Designing a nanobody against a Capnocytophaga plasmid stabilisation protein

A tyrosine on a helix of the target, a plasmid stabilisation system protein from Capnocytophaga, sits where the starting nanobody's CDR1 and CDR2 loops meet. Around it lie hydrophobic side chains and several glutamates. All structures and binding effects here come from computation, not measurement.

Target sequence: MIHRQAEIDLEEIVVYYNKIRENLGFEVYEEIYSYIQEIKSRPFSFRKEIEQVRVCFTKRFHFGIYFLIVEELSKIWIIGAINAKEDPNKLLRRLTIINIPQK

Starting binder: EVQLVESGGGVVQPGGSLRLSCAASGFAVRYYYMAWYRQAAGIERELIASITRFGSIEYVDSVKGRFTISRDNSENTMYLQMNSLRAEDTGLYYCARSTGIRSPPDYWGQGTLVTVSS

Predicted structure:
Amino acid sequence: MIHRQAEIDLEEIVVYYNKIRENLGFEVYEEIYSYIQEIKSRPFSFRKEIEQVRVCFTKRFHFGIYFLIVEELSKIWIIGAINAKEDPNKLLRRLTIINIPQK
Amino acid sequence: EVQLVESGGGVVQPGGSLRLSCAASGFAVRYYYMAWYRQAAGIERELIASITRFGSIEYVDSVKGRFTISRDNSENTMYLQMNSLRAEDTGLYYCARSTGIRSPPDYWGQGTLVTVSS
């Protein structure tokens, strides 16, 4: 599951790198896809960043993929993709927009 | 060169089904935001279904539960399965490519005509 706002984050990242250099957006897409598969396969191996929200930091393109584990569905819910060096308040603002189930 | 070629349109009775195809060349469909639009006579093109490069799918309410968008990355083709067709589904159906969710389409197909008539 990918929240609408996280889809926008991921698309903006891909578009941004496509504007820098031809095919660079392709490379960042492949890295994002690979880390999403890692999160799906081993969601508990990633640390909590705030409350129940966990983060996976990408190695080459330096952003965090933020997610929740939805145990009732045995699924993950990706809620954001944020540059680790960017505005630290962006994650907090994302949490106010998302209707996270009470837990 | 980037090309999008729709096929599979035709004349069908109400309640019938059609499957549209959008064959792409010059790019890989898996890396782009891909969408189906339709245009009835005298009306602007309407976005009806989309699929993001990460596989998230959205539909306009009028087609939910009746239409299914999909893509086959190995065939570089996007599909629209249309079931329970109604007269108001009549129109010219276009596939389109965008670089992102918030970007307008940068390439269009020629369209394929779907006519639903009793």

Numbering runs sequentially along each chain, with no antibody scheme. Each variant is made from the incumbent, the best binder so far, and compared with it.

1. Does R30->V give better affinity than the starting design has? In CDR1, R30 rests against target Y29 and forms a salt bridge with target E30. No, predicted affinity is far poorer, and no reliable pose emerges. A short, branched, nonpolar side chain probably suits this spot badly because it offers neither neighbour a polar partner.

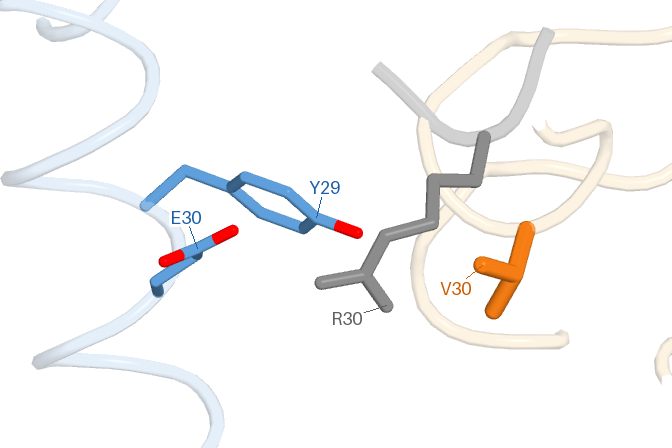
R30->V beside target Y29 and E30, with the old side chain gray, the new one orange and target residues blue. Dashes in these pictures mark polar contacts in a single prediction; the description keeps to bonds found in a majority of the models.

2. Could you tell me whether S56->H tends to improve or spoil binding? In CDR2, S56 lies against target E7 and hydrogen-bonds to it. It is predicted to spoil binding badly, leaving the binder's placement uncertain. The histidine ring may be too bulky for a space that fits serine's small hydroxyl.

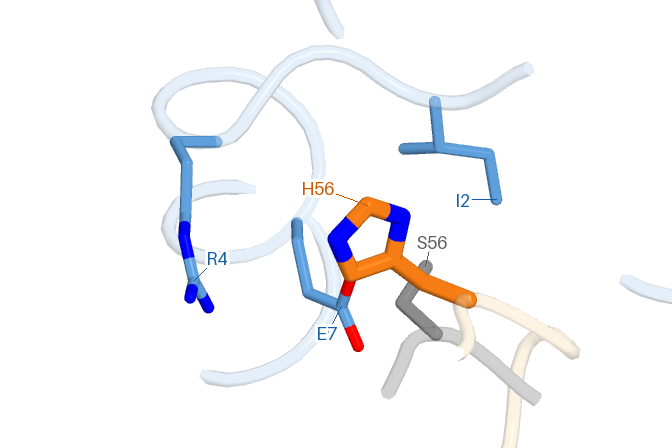
S56->H with target I2, R4 and E7.

3. Would you expect T99->Q to loosen the binder's hold? In CDR3, T99 only grazes target E11. No, the modelled hold tightens, and this variant becomes the incumbent. Q99 brushes target E11, V15 and N18, while binder F54 gains target I36 and binder I101 loses target I8. The longer reach may help, though such light contacts hardly explain the gain.

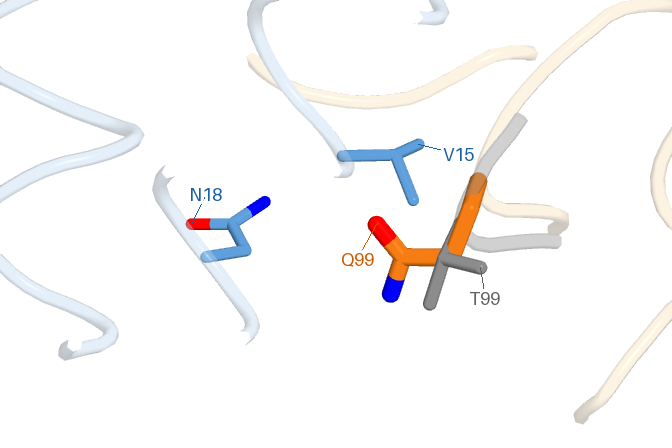
T99->Q with target V15 and N18.

4. Would you expect I57->L to destabilise the complex? I57, in CDR2, makes no lasting contact with the target. No, computed stability stays about the same, and the incumbent is kept. Leucine does not engage the target either, so the interface probably sees little difference between the two isomers.

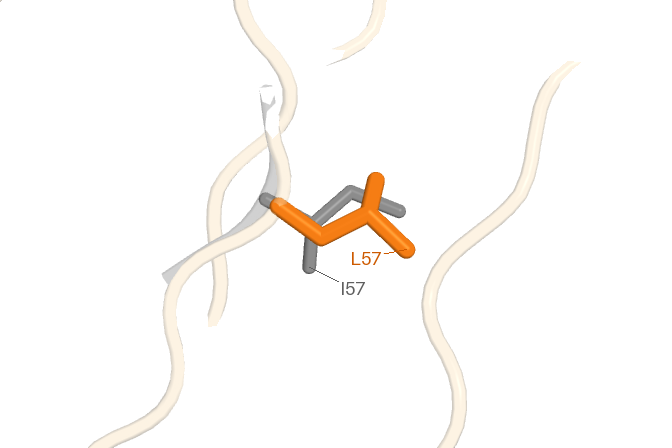
I57->L, with no target residue close enough to draw.

5. What are Y31->W and S56->K likely to do to binding? In CDR1, Y31 nestles against target F26, Y29 and E30 and hydrogen-bonds to the last, while S56 bonds to target E7. They are predicted to diminish it greatly, and the binder finds no convincing pose. Each substitution trades a bonding hydroxyl for a larger side chain, so either could be responsible.

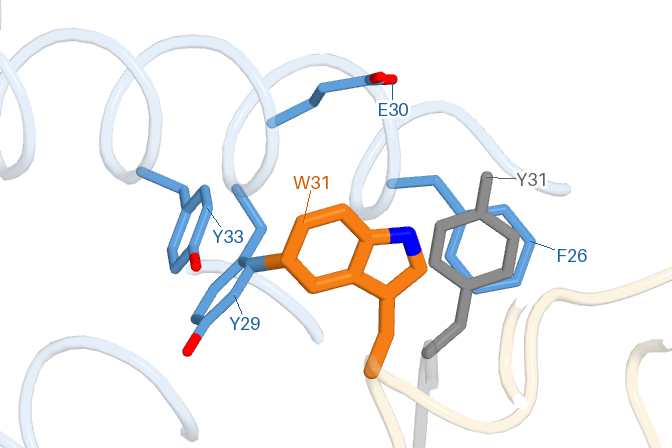
Y31->W with target F26, Y29, E30 and Y33.

6. Do R30->K and Y31->P give better affinity than the incumbent has? R30 pairs with the charge of target E30, and Y31 covers target F26, Y29 and E30. No, computed affinity is far poorer, with no dependable pose to inspect. Lysine keeps the charge, but proline removes an aromatic ring and constrains the backbone. That makes it the likelier cause, though the two are not separated.

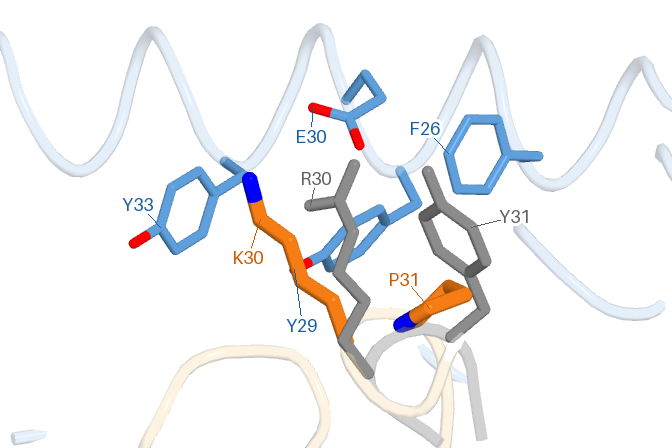
R30->K and Y31->P with target F26, Y29, E30 and Y33.

7. Could you say whether A28->T tends to improve or spoil binding? A28 sits in CDR1 without a steady target partner. It seems to do neither in the prediction, so alanine stays. T28 also lacks a partner. Nearby, binder R30 gains packing and a hydrogen bond with target Y29, apparently to little effect.

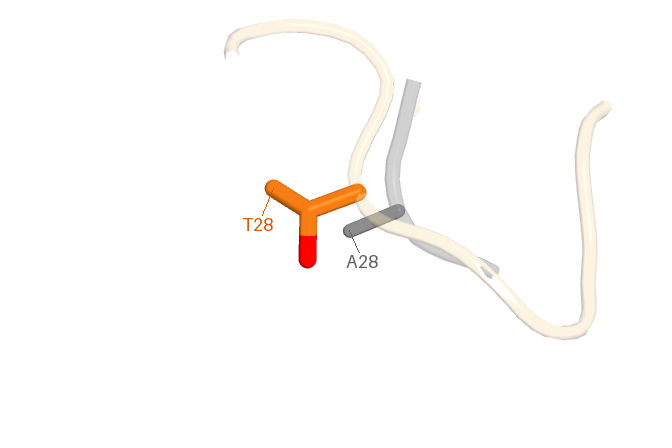
A28->T, with no target residue near enough to show.

8. Would you expect R53->M and G100->I to loosen the hold? In CDR2, R53 leans on target V14 and Y29, with a backbone hydrogen bond to the latter; G100, in CDR3, skims target E11. Yes, the predicted hold loosens sharply, and the binding geometry is unresolved. Isoleucine may crowd a loop that needs glycine's flexibility, but this pair cannot assign the blame.

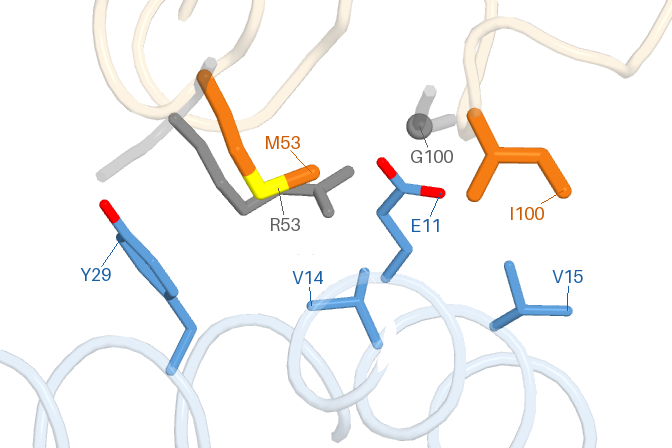
R53->M and G100->I with target E11, V14, V15 and Y29.

9. Would you expect R30->S and Y31->P to destabilise the complex? Both original residues bond to target E30, and Y31 also meets target F26 and Y29. Yes, the modelled complex is heavily destabilised and has no trustworthy pose. A similar loss with either lysine or serine beside it casts further suspicion on the proline, without isolating it.

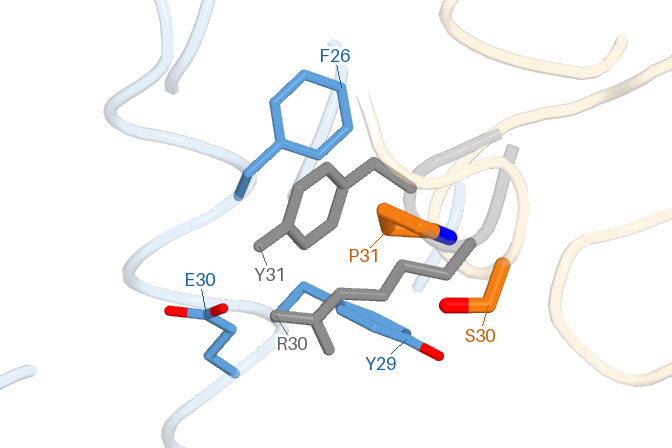
R30->S and Y31->P with target F26, Y29 and E30.

10. What are Y33->F and T52->Y likely to do to binding? The binder's Y33, in CDR1, has no stable target contact, while T52, in CDR2, touches and hydrogen-bonds to target E7. They are predicted to enhance it, and both pass into the incumbent. Y52 still lies on target E7 but bonds to target R4, and F33 stays out of contact. Binder S56 adds a backbone hydrogen bond to target E7, which binder I101 no longer touches. Either tyrosine's reach or an indirect effect of F33 could account for the gain.

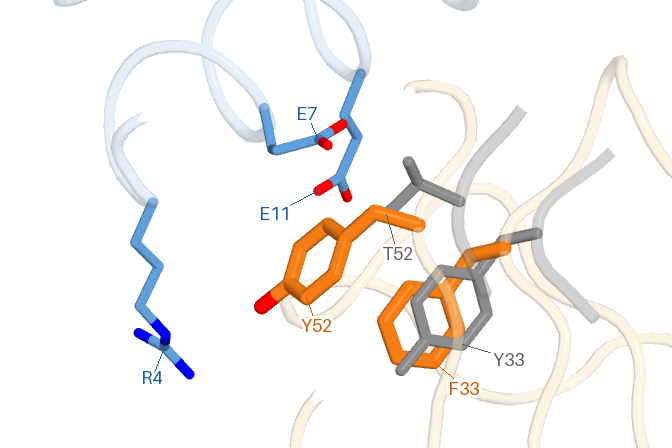
Y33->F and T52->Y with target R4, E7 and E11.

11. Does I57->L give better affinity in this new background? I57 still has no regular partner on the target. No, predicted affinity is about equal, and isoleucine is kept. Leucine again forms no lasting contact, which suggests that this side chain plays little direct part in binding.

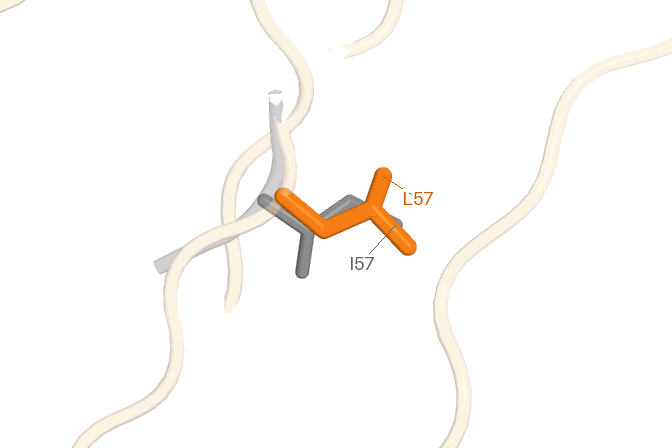
I57->L, with no target residue within drawing distance.

12. Could you tell me whether S103->Y tends to improve or spoil binding? In CDR3, S103 scarcely reaches target E11. It is predicted to improve binding, and the variant takes over as incumbent. Y103 settles against target V15. Its broad ring probably covers hydrophobic surface that serine is too small to shield from water.

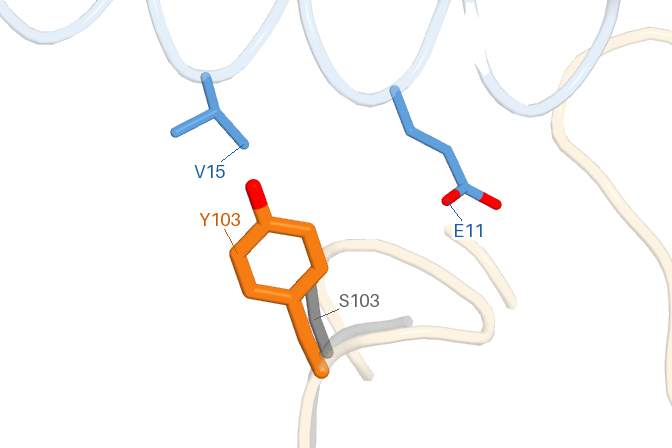
S103->Y with target E11 and V15.

13. Would you expect R30->N to loosen the hold? R30 lies along target Y29 and makes its salt bridge with target E30. No, the computed hold is about unchanged, and the incumbent stands. N30 makes backbone and side-chain hydrogen bonds with target Y29. Binder Y31 and Y32 lose their packing against target E30 and F26 respectively, and binder Y52 loses its bond to target R4. Set beside the valine result, this suggests that polar bonding can stand in for the charge, although the backgrounds differ.

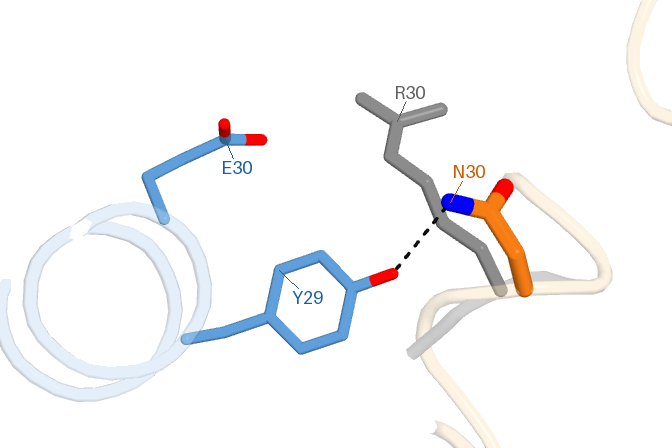
R30->N with target Y29 and E30.

14. Would you expect the reversion Y52->T to destabilise the complex? Y52 bonds to target R4 and rests on target E7 and E11. No, predicted stability stays about the same, and tyrosine is retained. T52 regains its hydrogen bond to target E7. Other contacts rearrange: binder R102 and Y103 pick up target E11, for instance, while binder S56 loses its bond to target I2. Tyrosine thus seems dispensable here, which cautions against crediting it alone for the earlier paired gain.

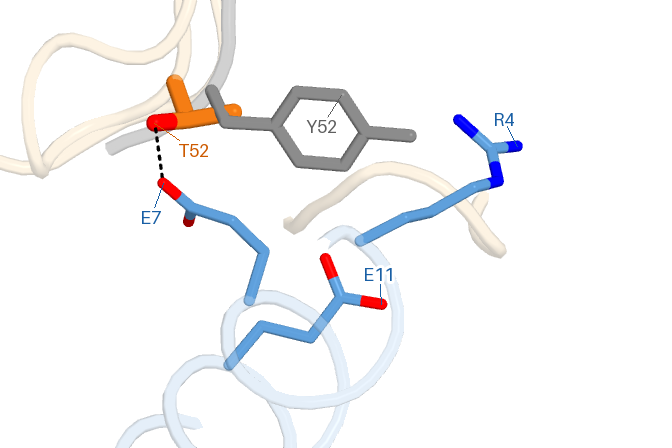
Y52->T with target R4, E7 and E11.

15. What are R53->M and Q99->F likely to do to binding? R53 contacts target L10, V14 and Y29, and Q99 now rests on target V15. Next to nothing is predicted, so neither is adopted. M53 meets target E11 and V14 and keeps the backbone bond to target Y29, while F99 stays on target V15. Methionine may mimic arginine's long nonpolar stem. Its tolerance here points toward G100->I as the trouble in variant 8, without proving it.

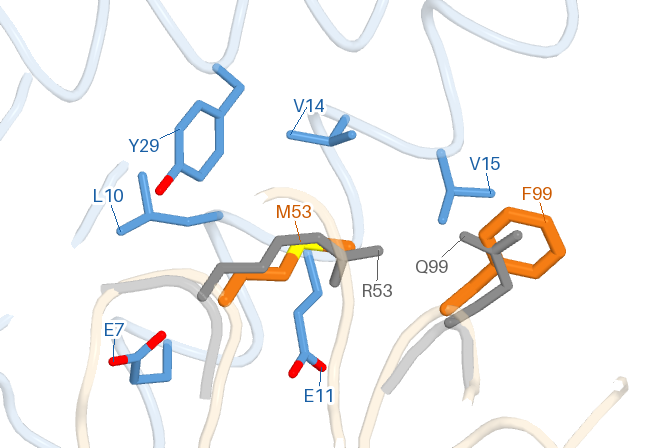
R53->M and Q99->F with target E7, L10, E11, V14, V15 and Y29.

16. Does G55->Y give better affinity than the incumbent has? G55, in CDR2, makes a backbone hydrogen bond to target E7. No, expected affinity is far poorer, and the binder cannot be placed with confidence. The loop probably runs too close to the helix to admit a ring, or needs a turn that glycine makes most easily.

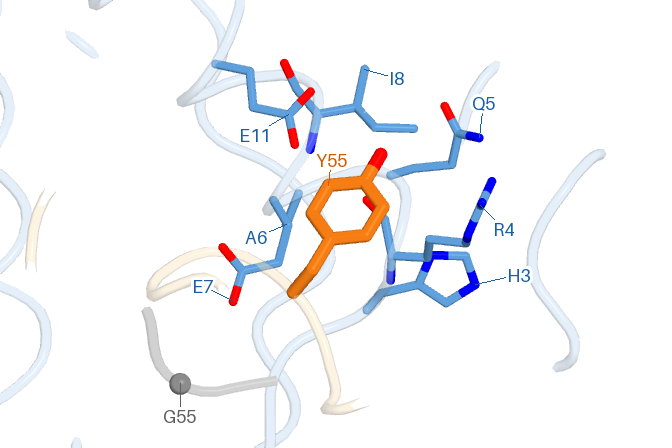
G55->Y laid onto the earlier design's pose, with target residues including R4, E7, I8 and E11.

17. Could you say whether R53->N and F54->H tend to improve or spoil binding? R53 lies over target L10, V14 and Y29. Its CDR2 neighbour F54 sits among target I2, E7, L10, Y29, I32, Y33 and I36, with a backbone bond to that glutamate. They are predicted to spoil it severely, and no clear pose remains. Smaller polar side chains probably fill this largely hydrophobic patch poorly, though each substitution's share is unknown.

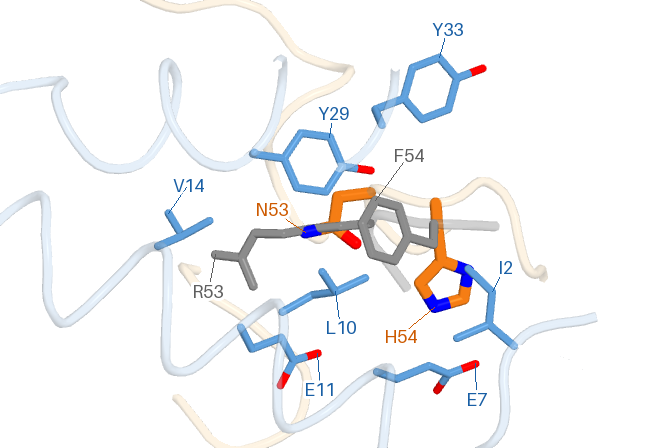
R53->N and F54->H with target I2, E7, L10, E11, V14, Y29 and Y33.

The best design overall is variant 12, which carries Y33->F, T52->Y, T99->Q and S103->Y. It is predicted to bind far better than the starting design, through a confidently modelled interface.

Final binder: EVQLVESGGGVVQPGGSLRLSCAASGFAVRYYFMAWYRQAAGIERELIASIYRFGSIEYVDSVKGRFTISRDNSENTMYLQMNSLRAEDTGLYYCARSQGIRYPPDYWGQGTLVTVSS

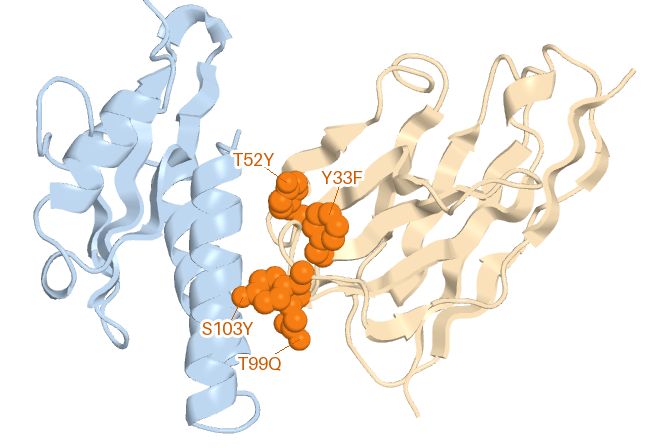
The whole final complex, with the target pale blue, the binder pale orange and side chains that differ from the start as orange spheres.

What does this target want from a binder? The predictions favor a CDR2 that sets F54 into the hydrophobic patch around target L10, Y29 and I32, with a long side chain such as arginine at position 53 covering target V14. Small residues follow, G55 and S56, bonding to target E7, and binder E58 pairs with target R4. Position 52 accepts tyrosine or threonine.

In CDR1, they favor Y31 against target F26, Y29 and E30, beside a hydrogen-bonding arginine or asparagine at position 30. In CDR3, they favor side chains long enough to reach target V15, such as Q99 and Y103, while I101 lies on target I8 and R102 pairs with target E12.

They argue against valine at binder position 30 and bulk at 55 or 56. On the weaker evidence of paired substitutions, they also discourage proline or tryptophan at 31, isoleucine at 100, and smaller polar residues at 53 and 54.